Engineer: What surface does this minibinder cover, and what are the sequences?

The target, a phasin domain-containing protein from Palleronia caenipelagi: MAATAKKVETKVENAAEKVENKVEKLADRASANLNAATNEARTFASLYTTALRSFAEGVIEVDKLILSKLSNTASETVQQGQQILKARDVKTAIAMTAISTQSALDRNVSDTKEVLDLANARLQESLEPFKTYA

The starting binder: MKINAEERSEYKYNLAEDFAKKDKKIVKKLQKEAEKIDDDDDDDDDGGEKDRKKIAKVLRILLKIQIKAGGYMIILAALSISDTLEELASL

Backbone model:
């Protein structure tokens, strides 16, 4: 009678330990899954932060190039205007203006393409971290 | 299949060429203006005031072209920035 009651009590305690161990293993797996998801989110946030920094640097470089081109254009326009004002007569001044305008159009196209080339190169660099992540 | 970076930006290069085409007509107008002066064989002795006004007018055309070119650069750069932001937002 007492020995049989003790055997039942021991079996209940063993079953409780098995349930407790299963619950602990499930909690360990849930914690590990949560940690893995958190690490992936931190990796993506790091990639995005790097991309935003690279993008901002690219925009600054493009803005610097535009300001340089505008400064050069302003300086050359003043220089061309001074030469045109020194012309002997109106026909010569108009002919010089036509030449200066054609030169300015060709240069303006070349400068614009150079800005687009820099923008394509530097702004696309902001996408590079995502290419290696895959 | 995604279009490569050169195809995605080609419309901006075409816009730059189109802007230049519109302004190239001004060169032809300046050449016609110079030819008109040849047709007037009369020496104008109004102290050069008419000549100074004509020179100022053609210089203003040159300045306008240069100001427009600056605007075109800014607009095309802004389009490049916007296109790149859209690509980043799609990630």
């Amino acid at each position: 009678m007492a020995a049989t009651a003790k055997k039942v009590e021991t079996k209940v305690e063993n079953a409780a330990e098995k349930v407790e161990n299963k619950v602990e293993k499930l909690a360990d797996r849930a914690s590990a899954n949560l940690n893995a998801a958190t690490n992936e989110a931190r990796t993506f946030a790091s990639l995005y932060t790097t991309a935003l920094r690279s993008f901002a640097e690219g925009v600054i470089e493009v803005d610097k190039l535009i300001l340089s081109k505008l400064s050069n254009t302003a300086s050359e326009t003043v220089q061309q205007g001074q030469q045109i004002l020194k012309a002997r007569d109106v026909k010569t001044a108009i002919a010089m203006t036509a030449i200066s305008t054609q030169s300015a159009l060709d240069r303006n196209v070349s400068d614009t393409k150079e800005v687009l080339d820099l923008a394509n190169a530097r702004l696309q660099e902001s996408l590079e971290p995502f290419k290696t992540y895959a | 299949m995604k279009i490569n970076a050169e195809e995605r930006s080609e419309y901006k290069y075409n816009l730059a060429e189109d802007f230049a085409k519109k302004d190239k007509k001004i060169v032809k107008k300046l050449q016609k203006e110079a030819e008109k002066i040849d047709d007037d064989d009369d020496d104008d002795d109004d102290g050069g005031e008419k000549d100074r006004k004509k020179i100022a007018k053609v210089l203003r055309i040159l300045l306008k072209i240069q100001i427009k070119a600056g605007g075109y650069m800014i607009i095309l750069a802004a389009l490049s920035i916007s296109d790149t932001l859209e690509e980043l937002a799609s990630l």

Analyst: It covers a long, mostly helical surface, with hydrophobic patches around target Phe55 and Ile94 and polar stretches between them. All structures here are computed, so every binding effect is a prediction rather than a measurement.

Engineer: What's the likely effect of Y13K, I37A and S80T in the binder?

Analyst: Likely a large loss in binding. Binder Tyr13 lies against target Lys113 and Leu116 and hydrogen-bonds to Asp117 and Asn120. Ile37 contacts target Val90, Lys91 and Ile94, while Ser80 only grazes the target. The variant has no reliable pose. Losing the tyrosine could matter, but it isn't tested alone.

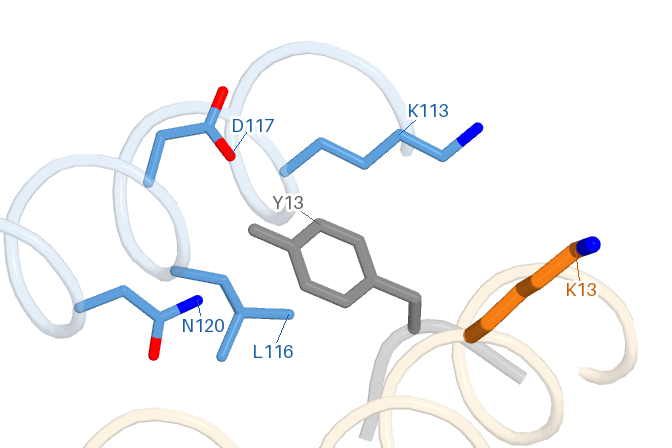
Y13K overlaid on the earlier pose, with the old side chain gray, the new one orange, and target Lys113, Leu116, Asp117 and Asn120 blue. Dashes in these pictures mark polar contacts in a single prediction; the text counts only contacts that most of the models share.

Engineer: Is I81F worth synthesizing for tighter binding?

Analyst: Yes, it's predicted to bind better. In the binder's third helix, Ile81 touches target Phe55 and Val59, whereas phenylalanine reaches Val59, Val62 and Leu123. The ring probably fills this hydrophobic space more fully, despite some lost contacts elsewhere. This variant becomes the incumbent, the design to build on and beat.

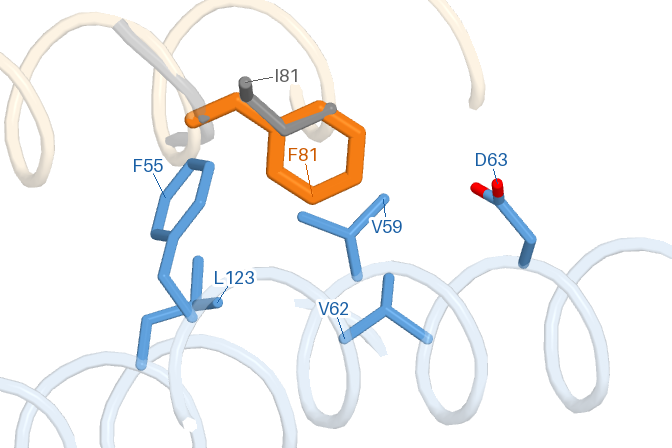
I81F among target Phe55, Val59, Val62 and Leu123.

Engineer: What does L63Q do to the strength of the complex?

Analyst: It's predicted to weaken it. Binder Leu63 only brushes target Thr77, and glutamine finds no lasting partner, so the contacts explain little. The incumbent stays.

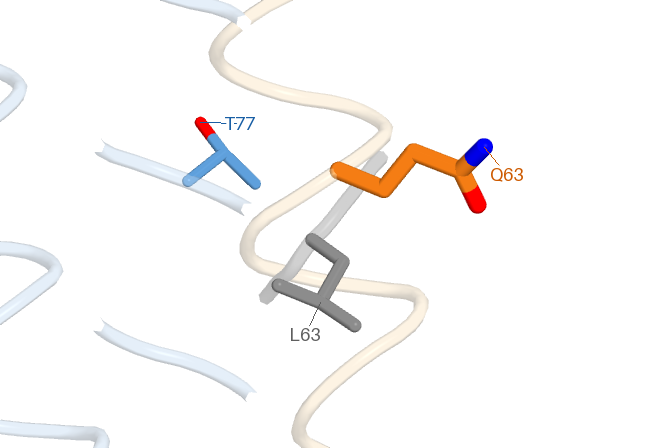
L63Q beside target Thr77.

Engineer: What should I expect from A34Q, A77M and E86N?

Analyst: Likely much weaker binding. Binder Ala34 touches target Ile94, and glutamine adds Lys91 and Ala95. Ala77 skims target Val62, Ile66 and Val115, while methionine presses on Ile66. Position 86 stays unengaged. Added contacts don't explain a loss, though crowding is possible.

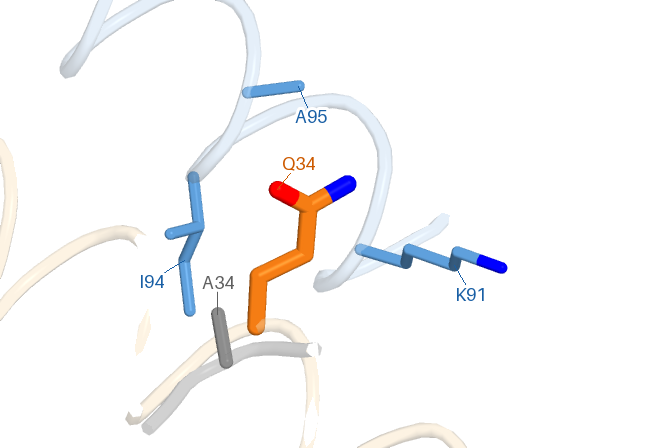
A34Q with target Lys91, Ile94 and Ala95.

Engineer: Is a variant with A69L, F81W and L91M worth making?

Analyst: No, it probably binds far worse, and no dependable pose emerges. Binder Ala69 sits against target Asn108, Phe81 occupies its hydrophobic site, and Leu91 meets target Phe130. Leucine or tryptophan may be too bulky, but these substitutions can't be separated.

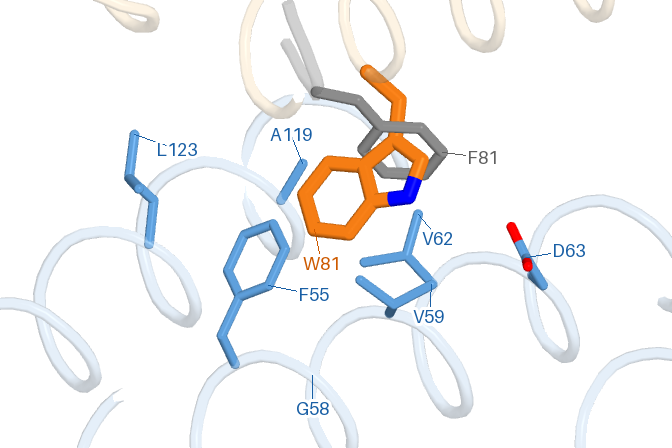
F81W near target Phe55, Val59, Val62 and Leu123.

Engineer: How do A16F, L62H and E86W affect the complex?

Analyst: Nothing notable is predicted for its strength, although the pose shifts. Binder Phe16 extends alanine's contact with target Thr112 to Val109 and Lys113. His62 trades leucine's packing around target Thr97, Ala98 and Thr101 for hydrogen bonds to Gln80 and Thr101. Trp86 finds no partner, and binder Glu17 loses its salt bridge to target Lys113. Gains and losses may cancel, and the incumbent remains.

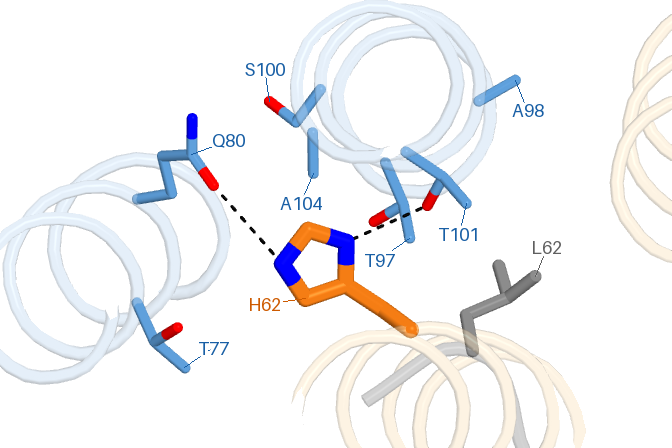
L62H near target Gln80, Thr97, Ser100 and Thr101.

Engineer: What's the likely effect of Y13K, F81K and A89L?

Analyst: A large predicted loss, with no trustworthy pose. Binder Tyr13 gives up its ring and its hydrogen bond to target Asp117, and Ala89 has little contact to lose. Lysine at 81 would put a charge among target Val59, Val62 and Leu123, which is plausibly costly.

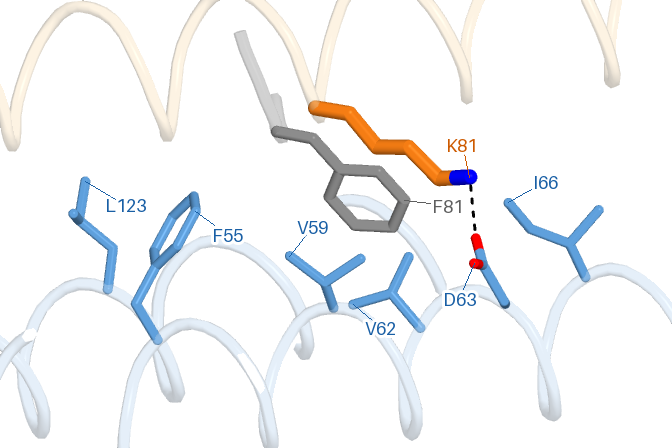
F81K near target Val59, Val62 and Leu123.

Engineer: Would K68L be worth synthesizing?

Analyst: No, it probably binds far worse, and its placement is uncertain. Binder Lys68 touches only target Met1, outside the main site, which hardly explains the drop. Perhaps its charge suits an exposed position.

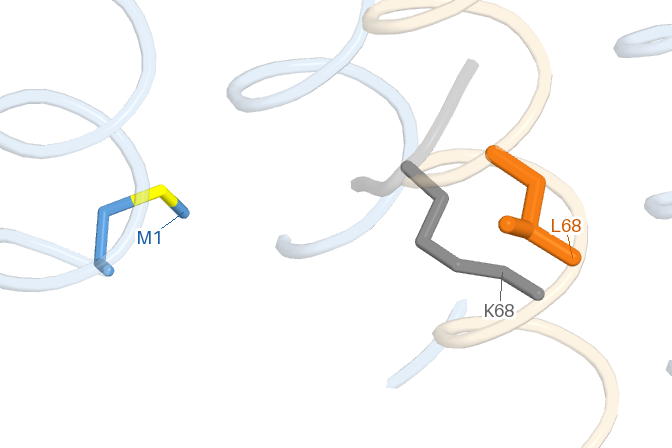
K68L beside target Met1.

Engineer: What do I37A, D39P and D51N do to the complex?

Analyst: They're predicted to strengthen it. Binder Ile37, in a loop, and Asp39, in the second helix, have no lasting target contacts in the incumbent. Alanine and proline both settle against target Lys91. Asn51 rests on target Val90, which aspartate only grazes. Binder Asp38 loses its salt bridge to that lysine, but closer packing and less negative charge near target Asp89 may compensate. All three carry forward in the new incumbent.

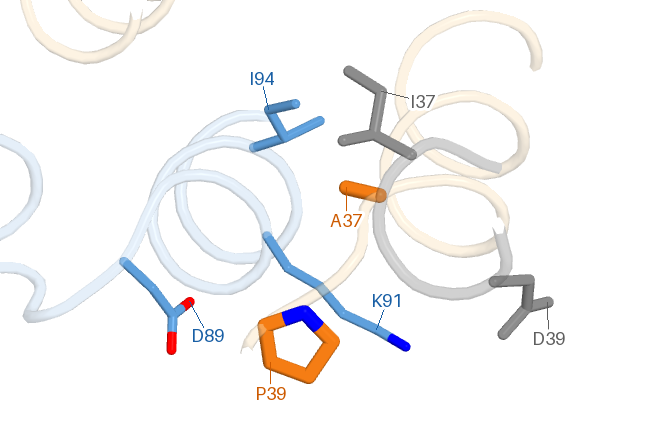
I37A and D39P near target Asp89, Lys91 and Ile94.

Engineer: What's likely with L30Q, I55F and A77R?

Analyst: A large loss in predicted binding, with no convincing pose. Binder Leu30 lies on target Thr97 and Ala98, and Ile55 on Val90 and Ala93. Glutamine adds polarity, phenylalanine adds bulk, and Arg77 would bring charge toward target Val62 and Ile66. Any could be responsible.

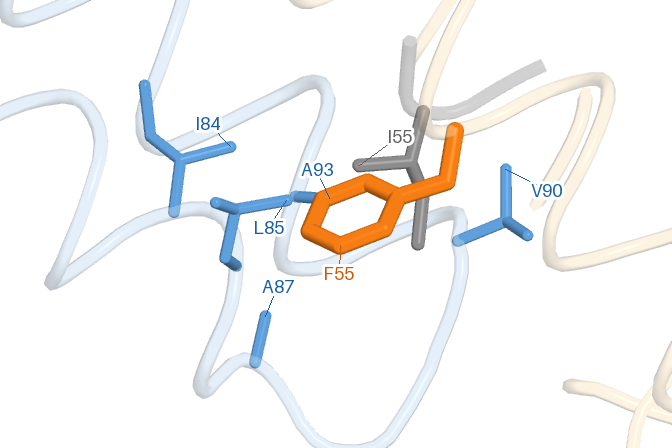
I55F overlaid on the earlier pose, near target Leu85, Val90 and Ala93.

Engineer: Should I make P39L, A77Y and L91K together?

Analyst: No, that probably binds much worse. Binder position 39 loses target Lys91, and binder position 91 loses target Phe130. Tyr77 presses on target Val62, Ile66 and Ala119, but binder Phe81 loses Val62, and Thr84 and Leu85 lose target Phe55. The tyrosine may wedge the helix away.

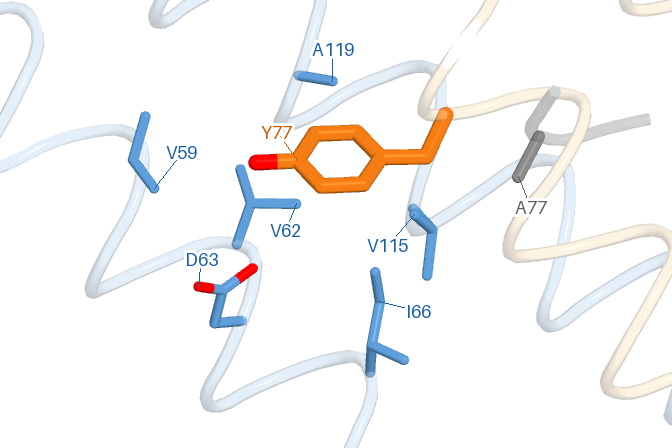
A77Y near target Val62, Ile66, Val115 and Ala119.

Engineer: What does G70Q do to binding strength?

Analyst: Nothing notable in the prediction. Glutamine rests on target Leu70, which binder Gly70 only approaches. Binder Lys24 gains a salt bridge to target Asp106, while neighboring contacts reshuffle. The substitution isn't kept.

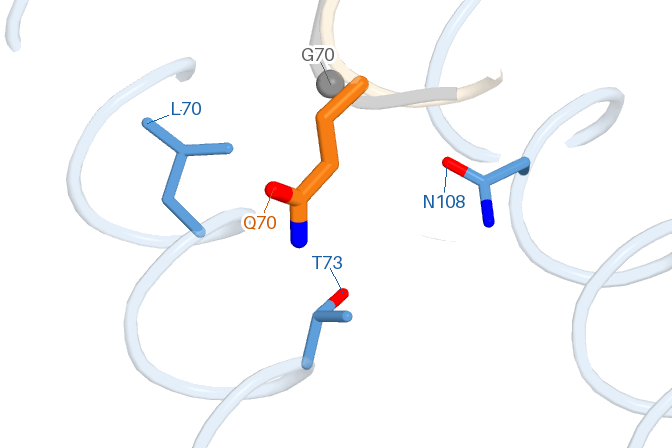
G70Q near target Leu70, Thr73 and Asn108.

Engineer: What's the likely effect of L62Q, Q66D and L76E?

Analyst: Likely a large loss, without a reliable pose. Binder Leu62 contacts target Ser100 and Thr101, Gln66 hydrogen-bonds to Thr77 and Asn108, and Leu76 skims Thr112 and Leu116. Burying two new acidic groups could be expensive, though neither is tested alone.

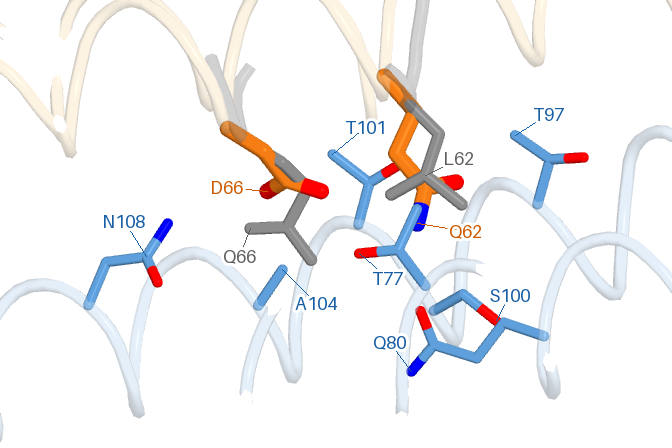
Q66D and L62Q overlaid on the earlier pose, near target Thr77, Ser100, Thr101 and Asn108.

Engineer: Is the A16K, E33L and L62F variant worth making?

Analyst: No, it probably binds far worse, and the pose is unresolved. Binder Ala16 touches target Thr112, Glu33 touches Ile94, and Leu62 touches Ser100 and Thr101. Lys16 might be repelled by nearby target Lys113, but no single substitution can be blamed.

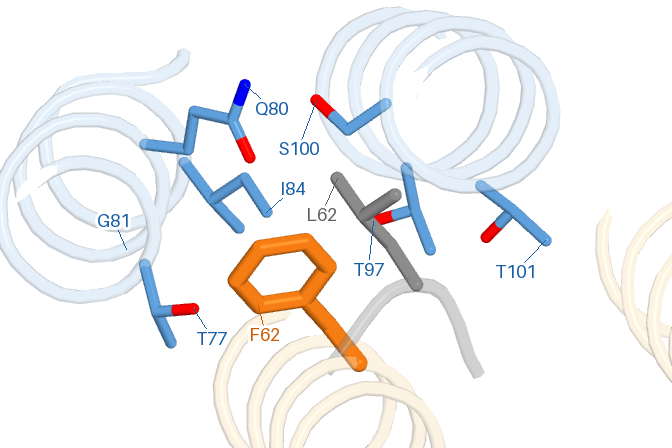
L62F near target Thr77, Gln80, Ile84, Ser100 and Thr101.

Engineer: What do L30I, I65L and A77V do to the complex?

Analyst: They're predicted to weaken it greatly. Binder Ile30 keeps target Thr97 and Ala98 and adds Thr101, while position 65 still only grazes the target. Val77 presses on target Val62 and Ile66, and binder Ala16 loses target Thr112. These modest changes don't explain the size, although every variant enlarging Ala77 fares badly.

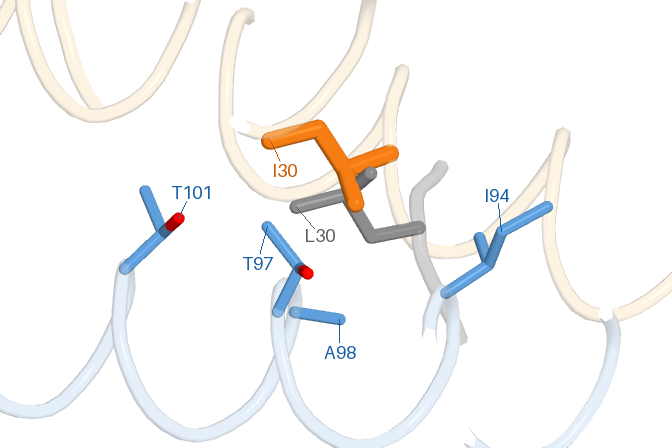
L30I near target Ile94, Thr97, Ala98 and Thr101.

Engineer: What's the likely effect of L62F, Q66N and G70Q?

Analyst: Likely a gain in binding. Binder Phe62 keeps leucine's contacts with target Ser100 and Thr101 and adds Thr77, Gln80 and Ile84. Asn66 retains glutamine's hydrogen bond to target Thr77 but loses the one to Asn108. Gln70 lies on target Leu70 and Thr73. Since G70Q alone is neutral and L62F also appears in a poor variant, context seems important: the shorter asparagine may make room for the ring. This becomes the incumbent.

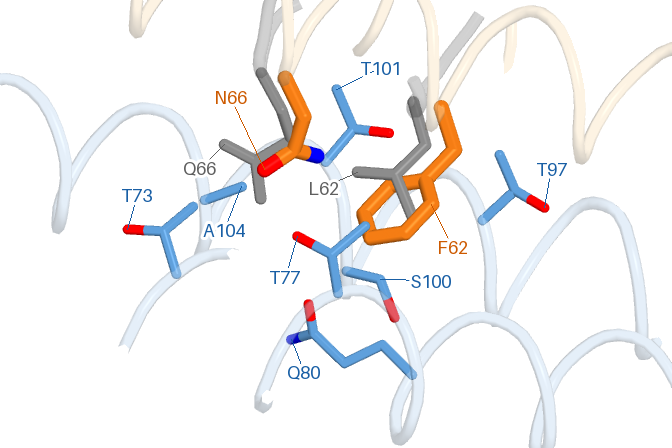
L62F and Q66N near target Thr77, Gln80, Ser100 and Thr101.

Engineer: Which design comes out best overall?

Analyst: That one, carrying I37A, D39P, D51N, L62F, Q66N, G70Q and I81F. It's predicted to bind far better than the start, with a confidently modeled interface.

Its sequence: MKINAEERSEYKYNLAEDFAKKDKKIVKKLQKEAEKADPDDDDDDDGGEKNRKKIAKVLRIFLKINIKAQGYMIILAALSFSDTLEELASL

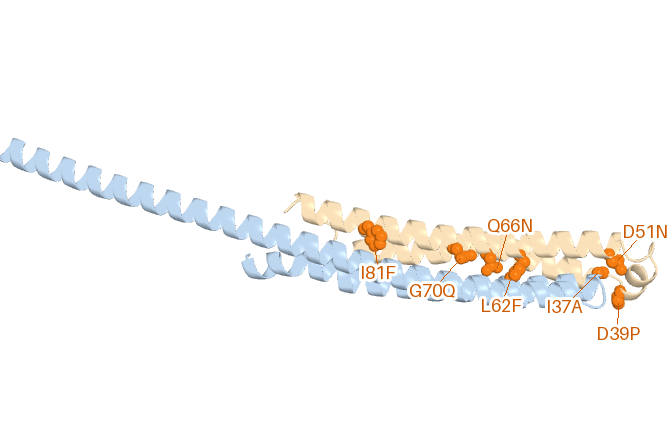
The final complex, with the target pale blue, the binder pale orange, and side chains that differ from the start as orange spheres.

Engineer: So what does this target want from a binder?

Analyst: The predictions favor phenylalanine at binder position 81, against target Val59, Val62 and Leu123, with leucines at 85, 88 and 91 covering target Phe55, Leu127 and Phe130. In the middle, they favor binder Phe62 together with neutral amides at 66 and 70. Around target Val90 and Lys91, they favor binder Ala37, Pro39 and Asn51 as a set.

The best design also keeps binder Tyr13 for hydrogen bonds, Glu17 for a salt bridge, and Leu30 and Ile55 for packing. The single substitutions argue against L63Q and K68L. Less certainly, because the evidence comes from combinations, the predictions discourage enlarging binder Ala77 or putting new charges into packed positions such as 13, 66 and 81.